Student: The target is a phosphopantetheine-binding protein from Sporomusaceae, with this sequence: MTTTEKVNKIILELKKGKVTEAMLQPSAELVKDLHMDSLDMAELLVMAEDEFQVKISLEKVGDLKTLSDAVQYIDSLL

The starting design is an 86-residue minibinder: SNGNFKLYFKSKNFIQYVQMIYEAEENLDLKALKELLKEVEEVLKSGKLPSPDEDFTEEEKREVWEEIRVVLKRKIKELKKKKAAQ

The two are predicted to dock like this:
């Protein structure tokens, strides 16, 4: 599975019943379009660190705006 | 949520409350969540906003504690709904 596909699965599981596959466009804003709050972002970080076996910078998480931003950041760590 | 995740994730209080929220949710412990919310509301009411070992402005401290309150209210609402559906 691609990095995008893995991140999409994580978000679908995390936001079950609130986010659909159709909403997972690269330009989708994590807060505004995917309705991520601080709990959701913390969970995404934990699940992504486990899935990808990387350490994710808390500072960089705060700079992520779109789904594409998150995928590109994770790719940079692989 | 204002989306100021950079601030929230630097806060020891925020991280500790997130951990306690997840533990209470895992145990379906609505009472624990309500007690946490009462504690946070007392902190906000007092105006003495704890921020141990952090160089935050008073505005930043308030924003962190208000975010903790927001996420607690969300989780209480969600857990109530989950229990009512059972």
């Amino acid at each position: 599975m691609t990095t995008t596909e893995k991140v999409n699965k994580i978000i679908l599981e995390l936001k079950k019943g609130k986010v659909t596959e159709a909403m997972l466009q690269p330009s989708a804003e994590l807060v505004k379009d995917l309705h991520m709050d601080s709990l959701d972002m913390a969970e995404l970080l934990v699940m992504a660190e486990d899935e990808f076996q990387v350490k994710i910078s808390l500072e960089k998480v705060g700079d992520l705006k779109t789904l594409s931003d998150a995928v590109q950041y994770i790719d940079s760590l692989l | 949520s204002n989306g100021n995740f950079k601030l929230y994730f630097k806060s020891k209080n925020f991280i500790q409350y997130v951990q306690m929220i997840y533990e209470a949710e895992e145990n379906l412990d609505l009472k624990a969540l309500k007690e946490l919310l009462k504690e946070v509301e007392e902190v906000l009411k007092s105006g003495k906003l704890p921020s141990p070992d952090e160089d935050f402005t008073e505005e930043e401290k308030r924003e962190v504690w208000e975010e903790i309150r927001v996420v607690l209210k969300r989780k209480i609402k969600e857990l109530k709904k989950k229990k009512a559906a059972q």

How does it sit on the target?

Tutor: All structures and binding outcomes here come from computation, with no measurement to confirm them. On binder helix 1, F5 lies against target V31, D37, S38 and M41, Y8 against target S38, and F9 against target M41, A42, L58 and V61, while K6 pairs with target D63. From helix 2, binder F14 and V18 reach target S38 and L39, respectively. Helix 4 also covers target L39 and adds polar contacts through binder E67, R74 and E78.

Student: Binder E78, on helix 4, forms a salt bridge with target K18. Could E78K cost the binder some of its grip?

Tutor: Yes, the grip is predicted to loosen. The mutant cannot be placed reliably, so its contacts are unknown, but lysine probably turns an attraction to target K18 into a repulsion. The starting design remains the template, the best design so far and the base for each change.

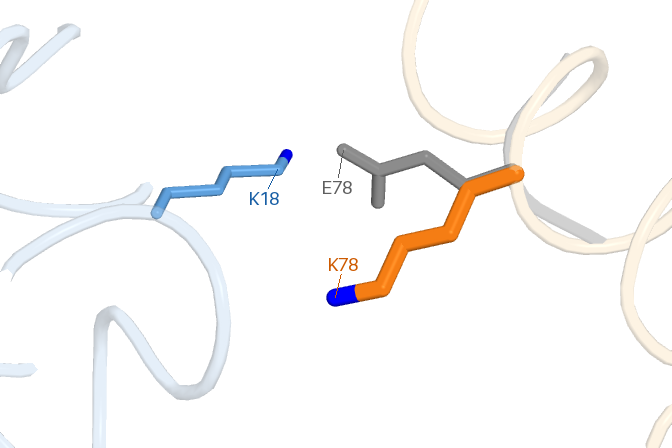
E78K near target K18, with the old side chain gray, the new one orange and the target residue blue. In every panel, a dashed line is a polar contact in that particular model; the discussion ignores those that don't recur across predictions.

Student: On the same helix, binder E67 rests against target S38 and hydrogen-bonds to it. What is the expected outcome of E67N?

Tutor: Probably much diminished binding, so E67 stays. No trustworthy bound arrangement emerges. Asparagine is shorter and uncharged, and may be unable to maintain the bond to the target's serine.

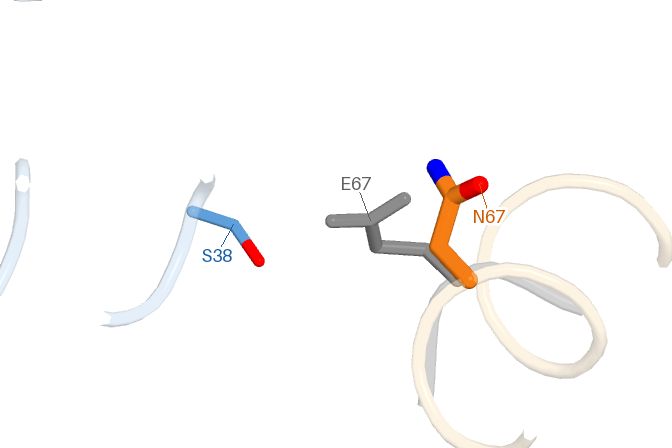
E67N beside target S38, with the mutant overlaid on the template's pose.

Student: Binder E26, on helix 2, has no consistent contact with the target. Is E26K an upgrade or a downgrade for binding?

Tutor: A large predicted upgrade, and this mutant becomes the template. K26 forms a salt bridge with target D50, and the binder shifts. Its F9 gains target L45 and its F14 gains target L39 and A42, while F5 loses target V31 and K6 loses target E59 and D63. A positive charge facing this acidic part of the target plausibly anchors the new position.

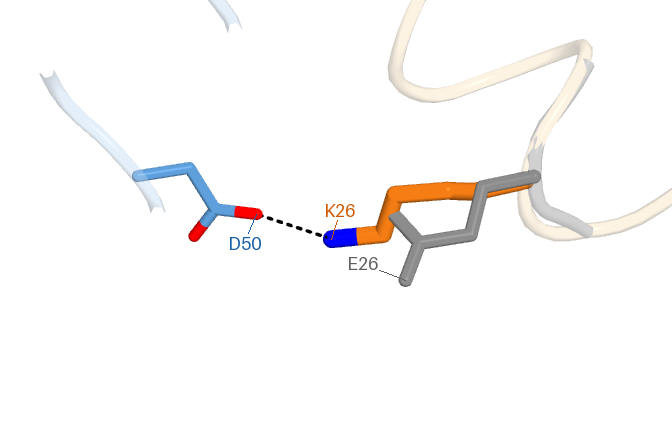
E26K and target D50, with the earlier binder overlaid on the mutant's pose.

Student: With binder K26 now paired with target D50, could K26N weaken the hold?

Tutor: Yes, the modelled hold loosens greatly, and the template keeps K26. The mutant has no dependable placement. A short, neutral amide presumably cannot replace lysine's reach and charge.

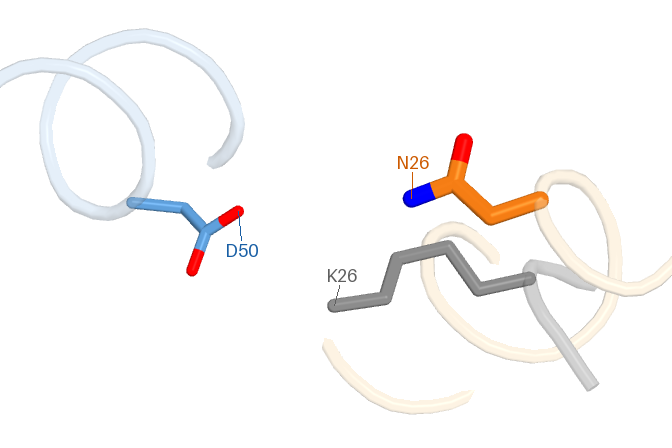
K26N shown with target D50.

Student: Binder F14, on helix 2, touches target L39 and A42, whereas K83, on helix 4, makes no lasting contact. What should we expect from F14Y and K83L together?

Tutor: Probably improved binding, and both changes enter the template. Y14 lies against target A42, and L83 stays free of the target. Tyrosine adds a hydroxyl to the ring and leucine generally suits helices, but neither change is tested alone, so neither can take the credit.

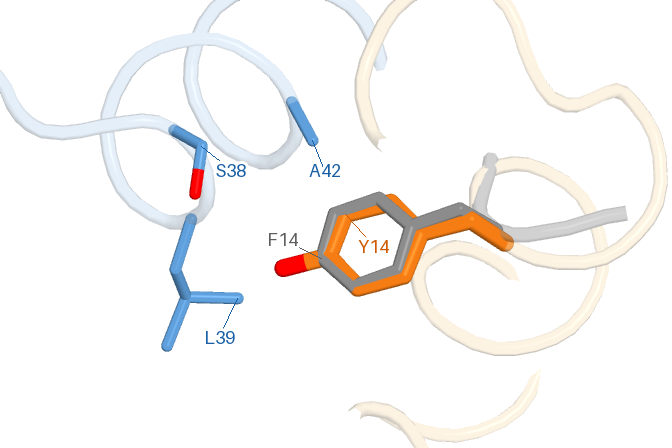
F14Y among target S38, L39 and A42.

Student: Binder K10, on helix 1, has no regular partner on the target. Is K10H a step up or down?

Tutor: Neither; it is a sideways move in the predictions, and the template is unchanged. H10 finds no partner either, which may be why. Elsewhere, binder Y14 picks up target L39, and binder S1 loses a backbone hydrogen bond to target S38.

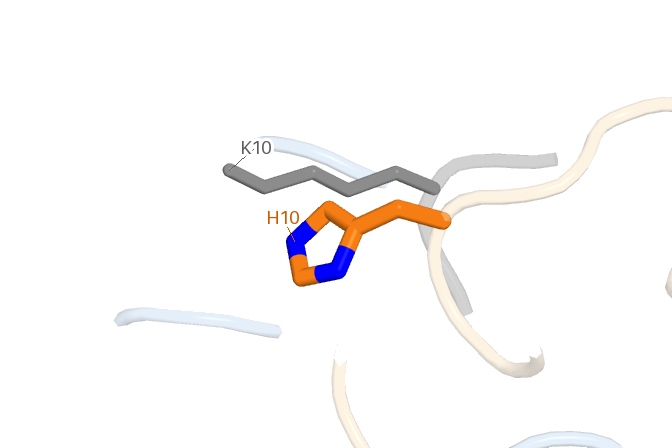
K10H, with no target residue near enough to draw.

Student: Back at the salt bridge between binder K26 and target D50, could K26A cost some grip?

Tutor: Yes, the computed grip loosens sharply, so K26 stays. Alanine makes no stable contact, and binder S1 again loses its bond to target S38. That bond also disappears with K10H at no evident cost, which points to the missing salt bridge as the cause.

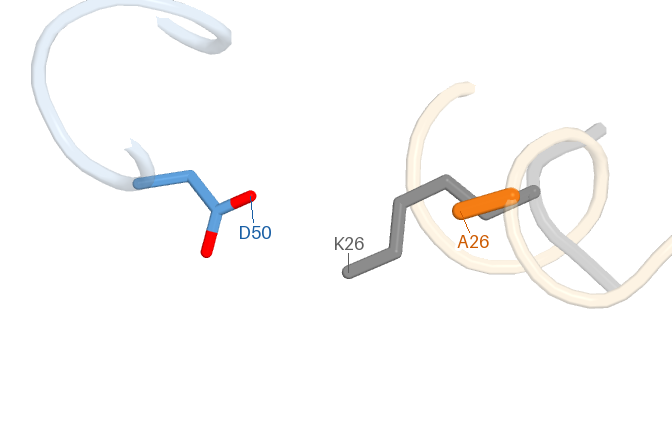
K26A shown with target D50.

Student: Binder R74, on helix 4, pairs with target D37 and D40 in the starting design but only grazes target L39 in the template. What is the expected result of R74M?

Tutor: Probably unchanged binding, and the template retains R74. Methionine also just brushes target L39. Binder I15 loses target A42, and binder E23 comes near the like-charged target D50. With its salt bridges already gone, arginine seems to have little to lose.

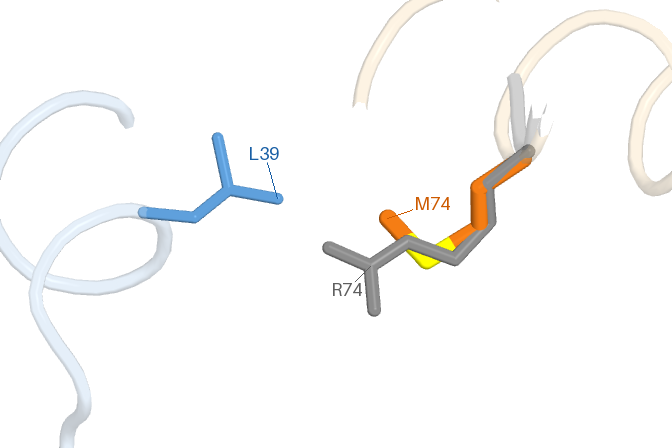
R74M next to target L39.

Student: Binder F5, on helix 1, sits against target D37, S38 and M41. For binding, is F5W an upgrade or a downgrade?

Tutor: A predicted downgrade, so F5 remains. Tryptophan keeps target S38 and reaches target G62, but gives up target D37 and M41. The larger ring system may not fit where the phenyl ring lies.

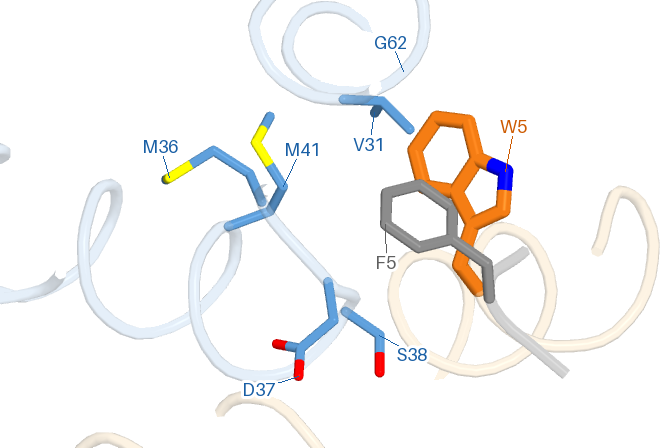
F5W amid target V31, M36, D37, S38, M41 and G62.

Student: Binder Y22, on helix 2, lies across target V46, M47 and D50 and hydrogen-bonds to that aspartate. Could Y22L loosen the binder's hold?

Tutor: Yes, severely, according to the prediction, and Y22 is kept. Leucine touches target E43, V46 and M47 but not D50, and binder K26 loses its salt bridge as well. Nonpolar contact apparently cannot make up for both links to target D50.

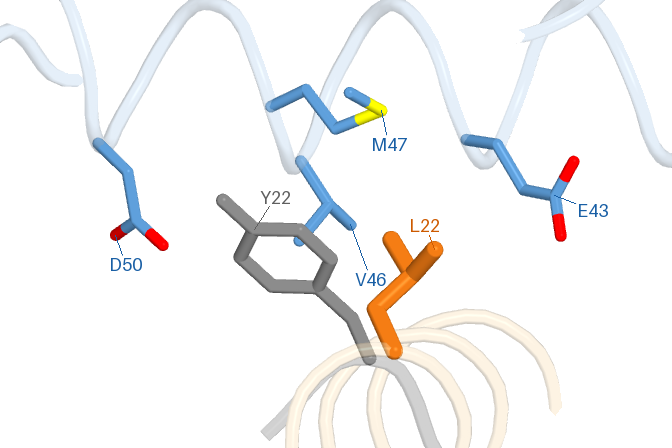
Y22L facing target E43, V46, M47 and D50.

Student: Binder Y14 rests on target A42, and Y22 holds target V46, M47 and D50. What is the likely outcome of Y14W combined with Y22I?

Tutor: Binding is expected to fall a long way, and neither change is kept. The mutant's position on the target is uncertain. Isoleucine cannot supply tyrosine's hydrogen bond, and tryptophan might crowd target A42, but their effects cannot be separated.

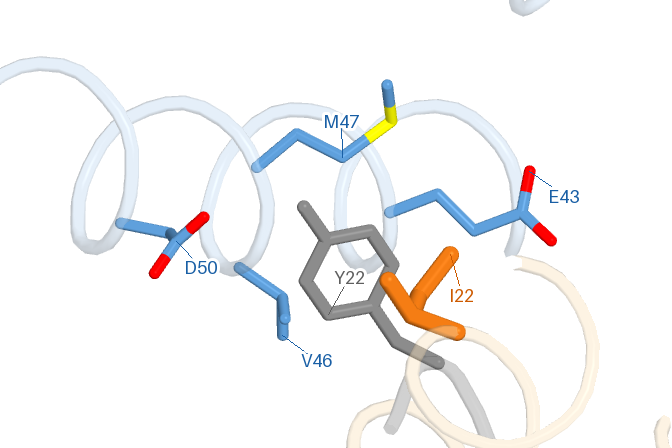
Y22I, one of the paired changes, with target E43, V46, M47 and D50.

Student: Binder F9, on helix 1, contacts target M41, A42, L45 and V61. Is the F9M mutant an upgrade or a downgrade?

Tutor: An upgrade in modelled binding, and it becomes the template. M9 touches target S38, M41 and V61, and binder F5 regains target V31. A flexible nonpolar side chain may fit this patch more easily than a rigid ring and let the neighbouring F5 settle.

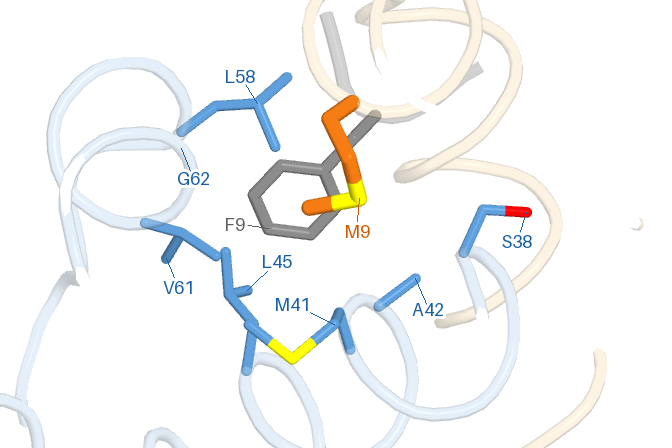
F9M surrounded by target S38, M41, A42, L45, L58, V61 and G62.

Student: Binder V18, on helix 2, nestles against target A42 and E43. Could V18F cost the binder some grip?

Tutor: Yes, the predicted grip is far weaker, so V18 stays. There is no reliable bound structure to inspect. The space against the target's helix probably accommodates valine but is too tight for a phenyl ring.

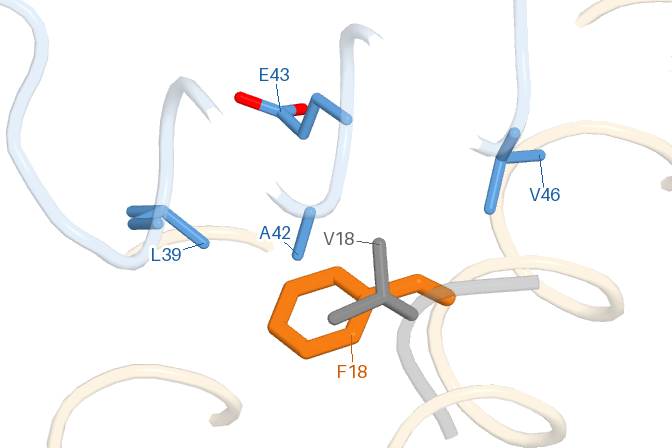
V18F with target L39, A42, E43 and V46.

Student: In this template, binder K10 just skims target L58. What outcome is expected for K10W?

Tutor: Probably diminished binding, and K10 is retained. W10 leans on target E59 and binder M9 gains target A42, but binder F5 loses target V31. The bulky ring may nudge helix 1, though the contacts do not clearly explain the result.

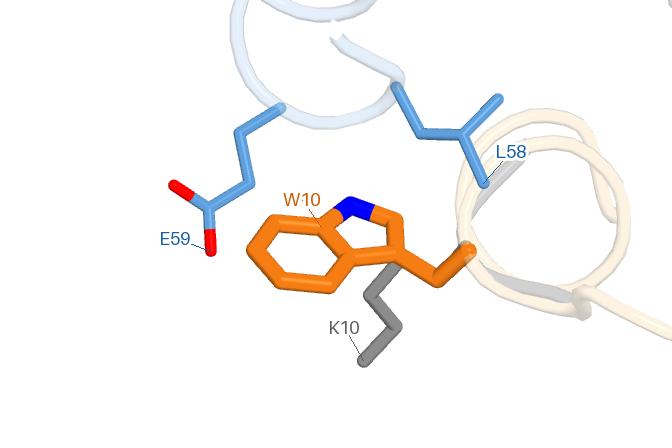
K10W near target L58 and E59.

Student: Binder F5 now meets target V31, D37, S38 and M41. Does F5L move binding up or down?

Tutor: Neither; the computed move is sideways, and the template keeps F5. Leucine holds on to target S38 and M41, while binder M9 trades target V61 for A42. Since leucine preserves the contact with target M41 and tryptophan does not, that contact may matter more than having a ring.

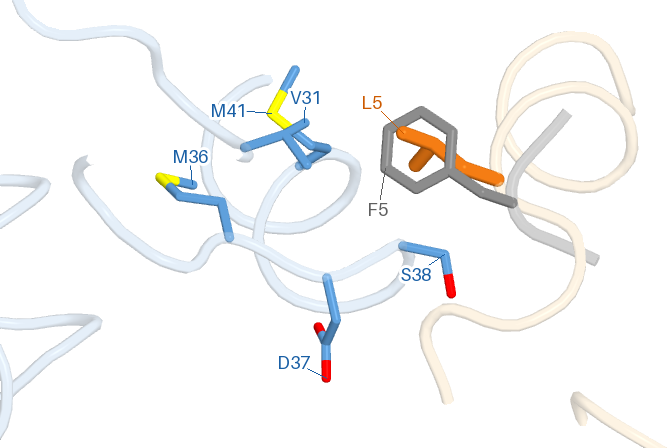
F5L alongside target V31, M36, D37, S38 and M41.

Student: Binder Y22 covers target V46, M47 and D50, with its hydrogen bond to the aspartate. Could Y22F cost some of the grip?

Tutor: Yes, the grip is predicted to loosen greatly, and Y22 stays. Phenylalanine touches the same target residues but lacks the hydrogen bond. Only the hydroxyl is removed, which strongly suggests that its bond to target D50 is what makes tyrosine valuable here.

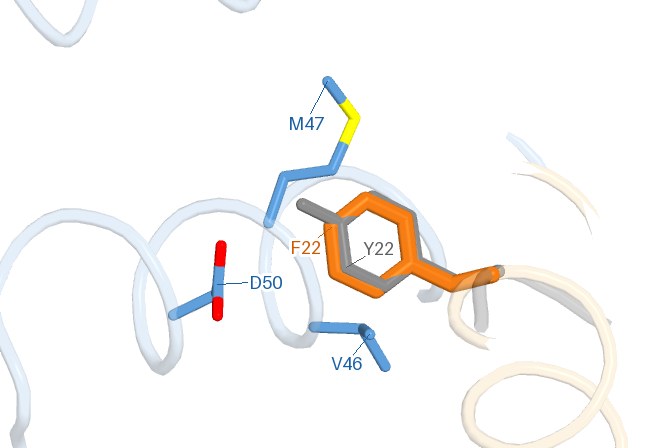
Y22F opposite target V46, M47 and D50.

Student: Which design ranks highest overall?

Tutor: The template carrying F9M, F14Y, E26K and K83L, which is predicted to bind far better than the start and has a confidently modelled interface. Its sequence is: SNGNFKLYMKSKNYIQYVQMIYEAEKNLDLKALKELLKEVEEVLKSGKLPSPDEDFTEEEKREVWEEIRVVLKRKIKELKKKLAAQ

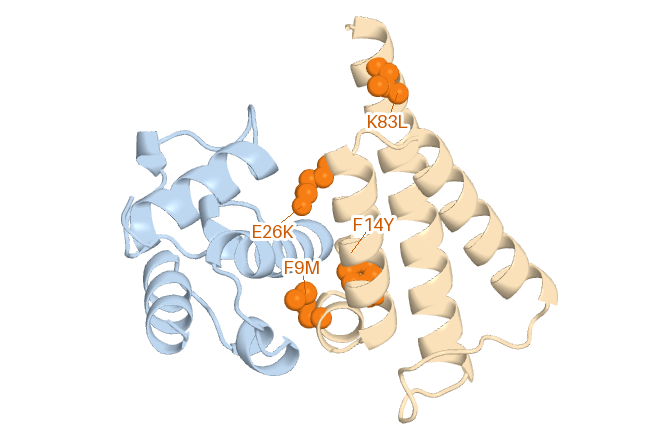
The whole final complex, with the target pale blue, the binder pale orange and the side chains that differ from the start as orange spheres.

Student: So what does this target want from a binder?

Tutor: Above all, the predictions favor engaging target D50 from helix 2, with lysine at binder position 26 for a salt bridge and tyrosine at 22 for a hydrogen bond, its ring covering target V46 and M47. Along that helix, they favor compact valine at 18 against target A42 and E43. In the best design, binder I15 also fills the nonpolar patch of target A42, L45, V46 and L58, and Y14 hydrogen-bonds to the backbone of target L39, although its benefit is seen only together with K83L.

On helix 1, they favor nonpolar side chains against target M41: flexible methionine at binder position 9, and phenylalanine or leucine at 5. Binder E67 and E78 matter in the starting pose, though neither is among the final contacts, while histidine at 10 and methionine at 74 are tolerated. The predictions argue against extra bulk in the binder, namely tryptophan at 5 or 10 and phenylalanine at 18, and against giving up either link to target D50.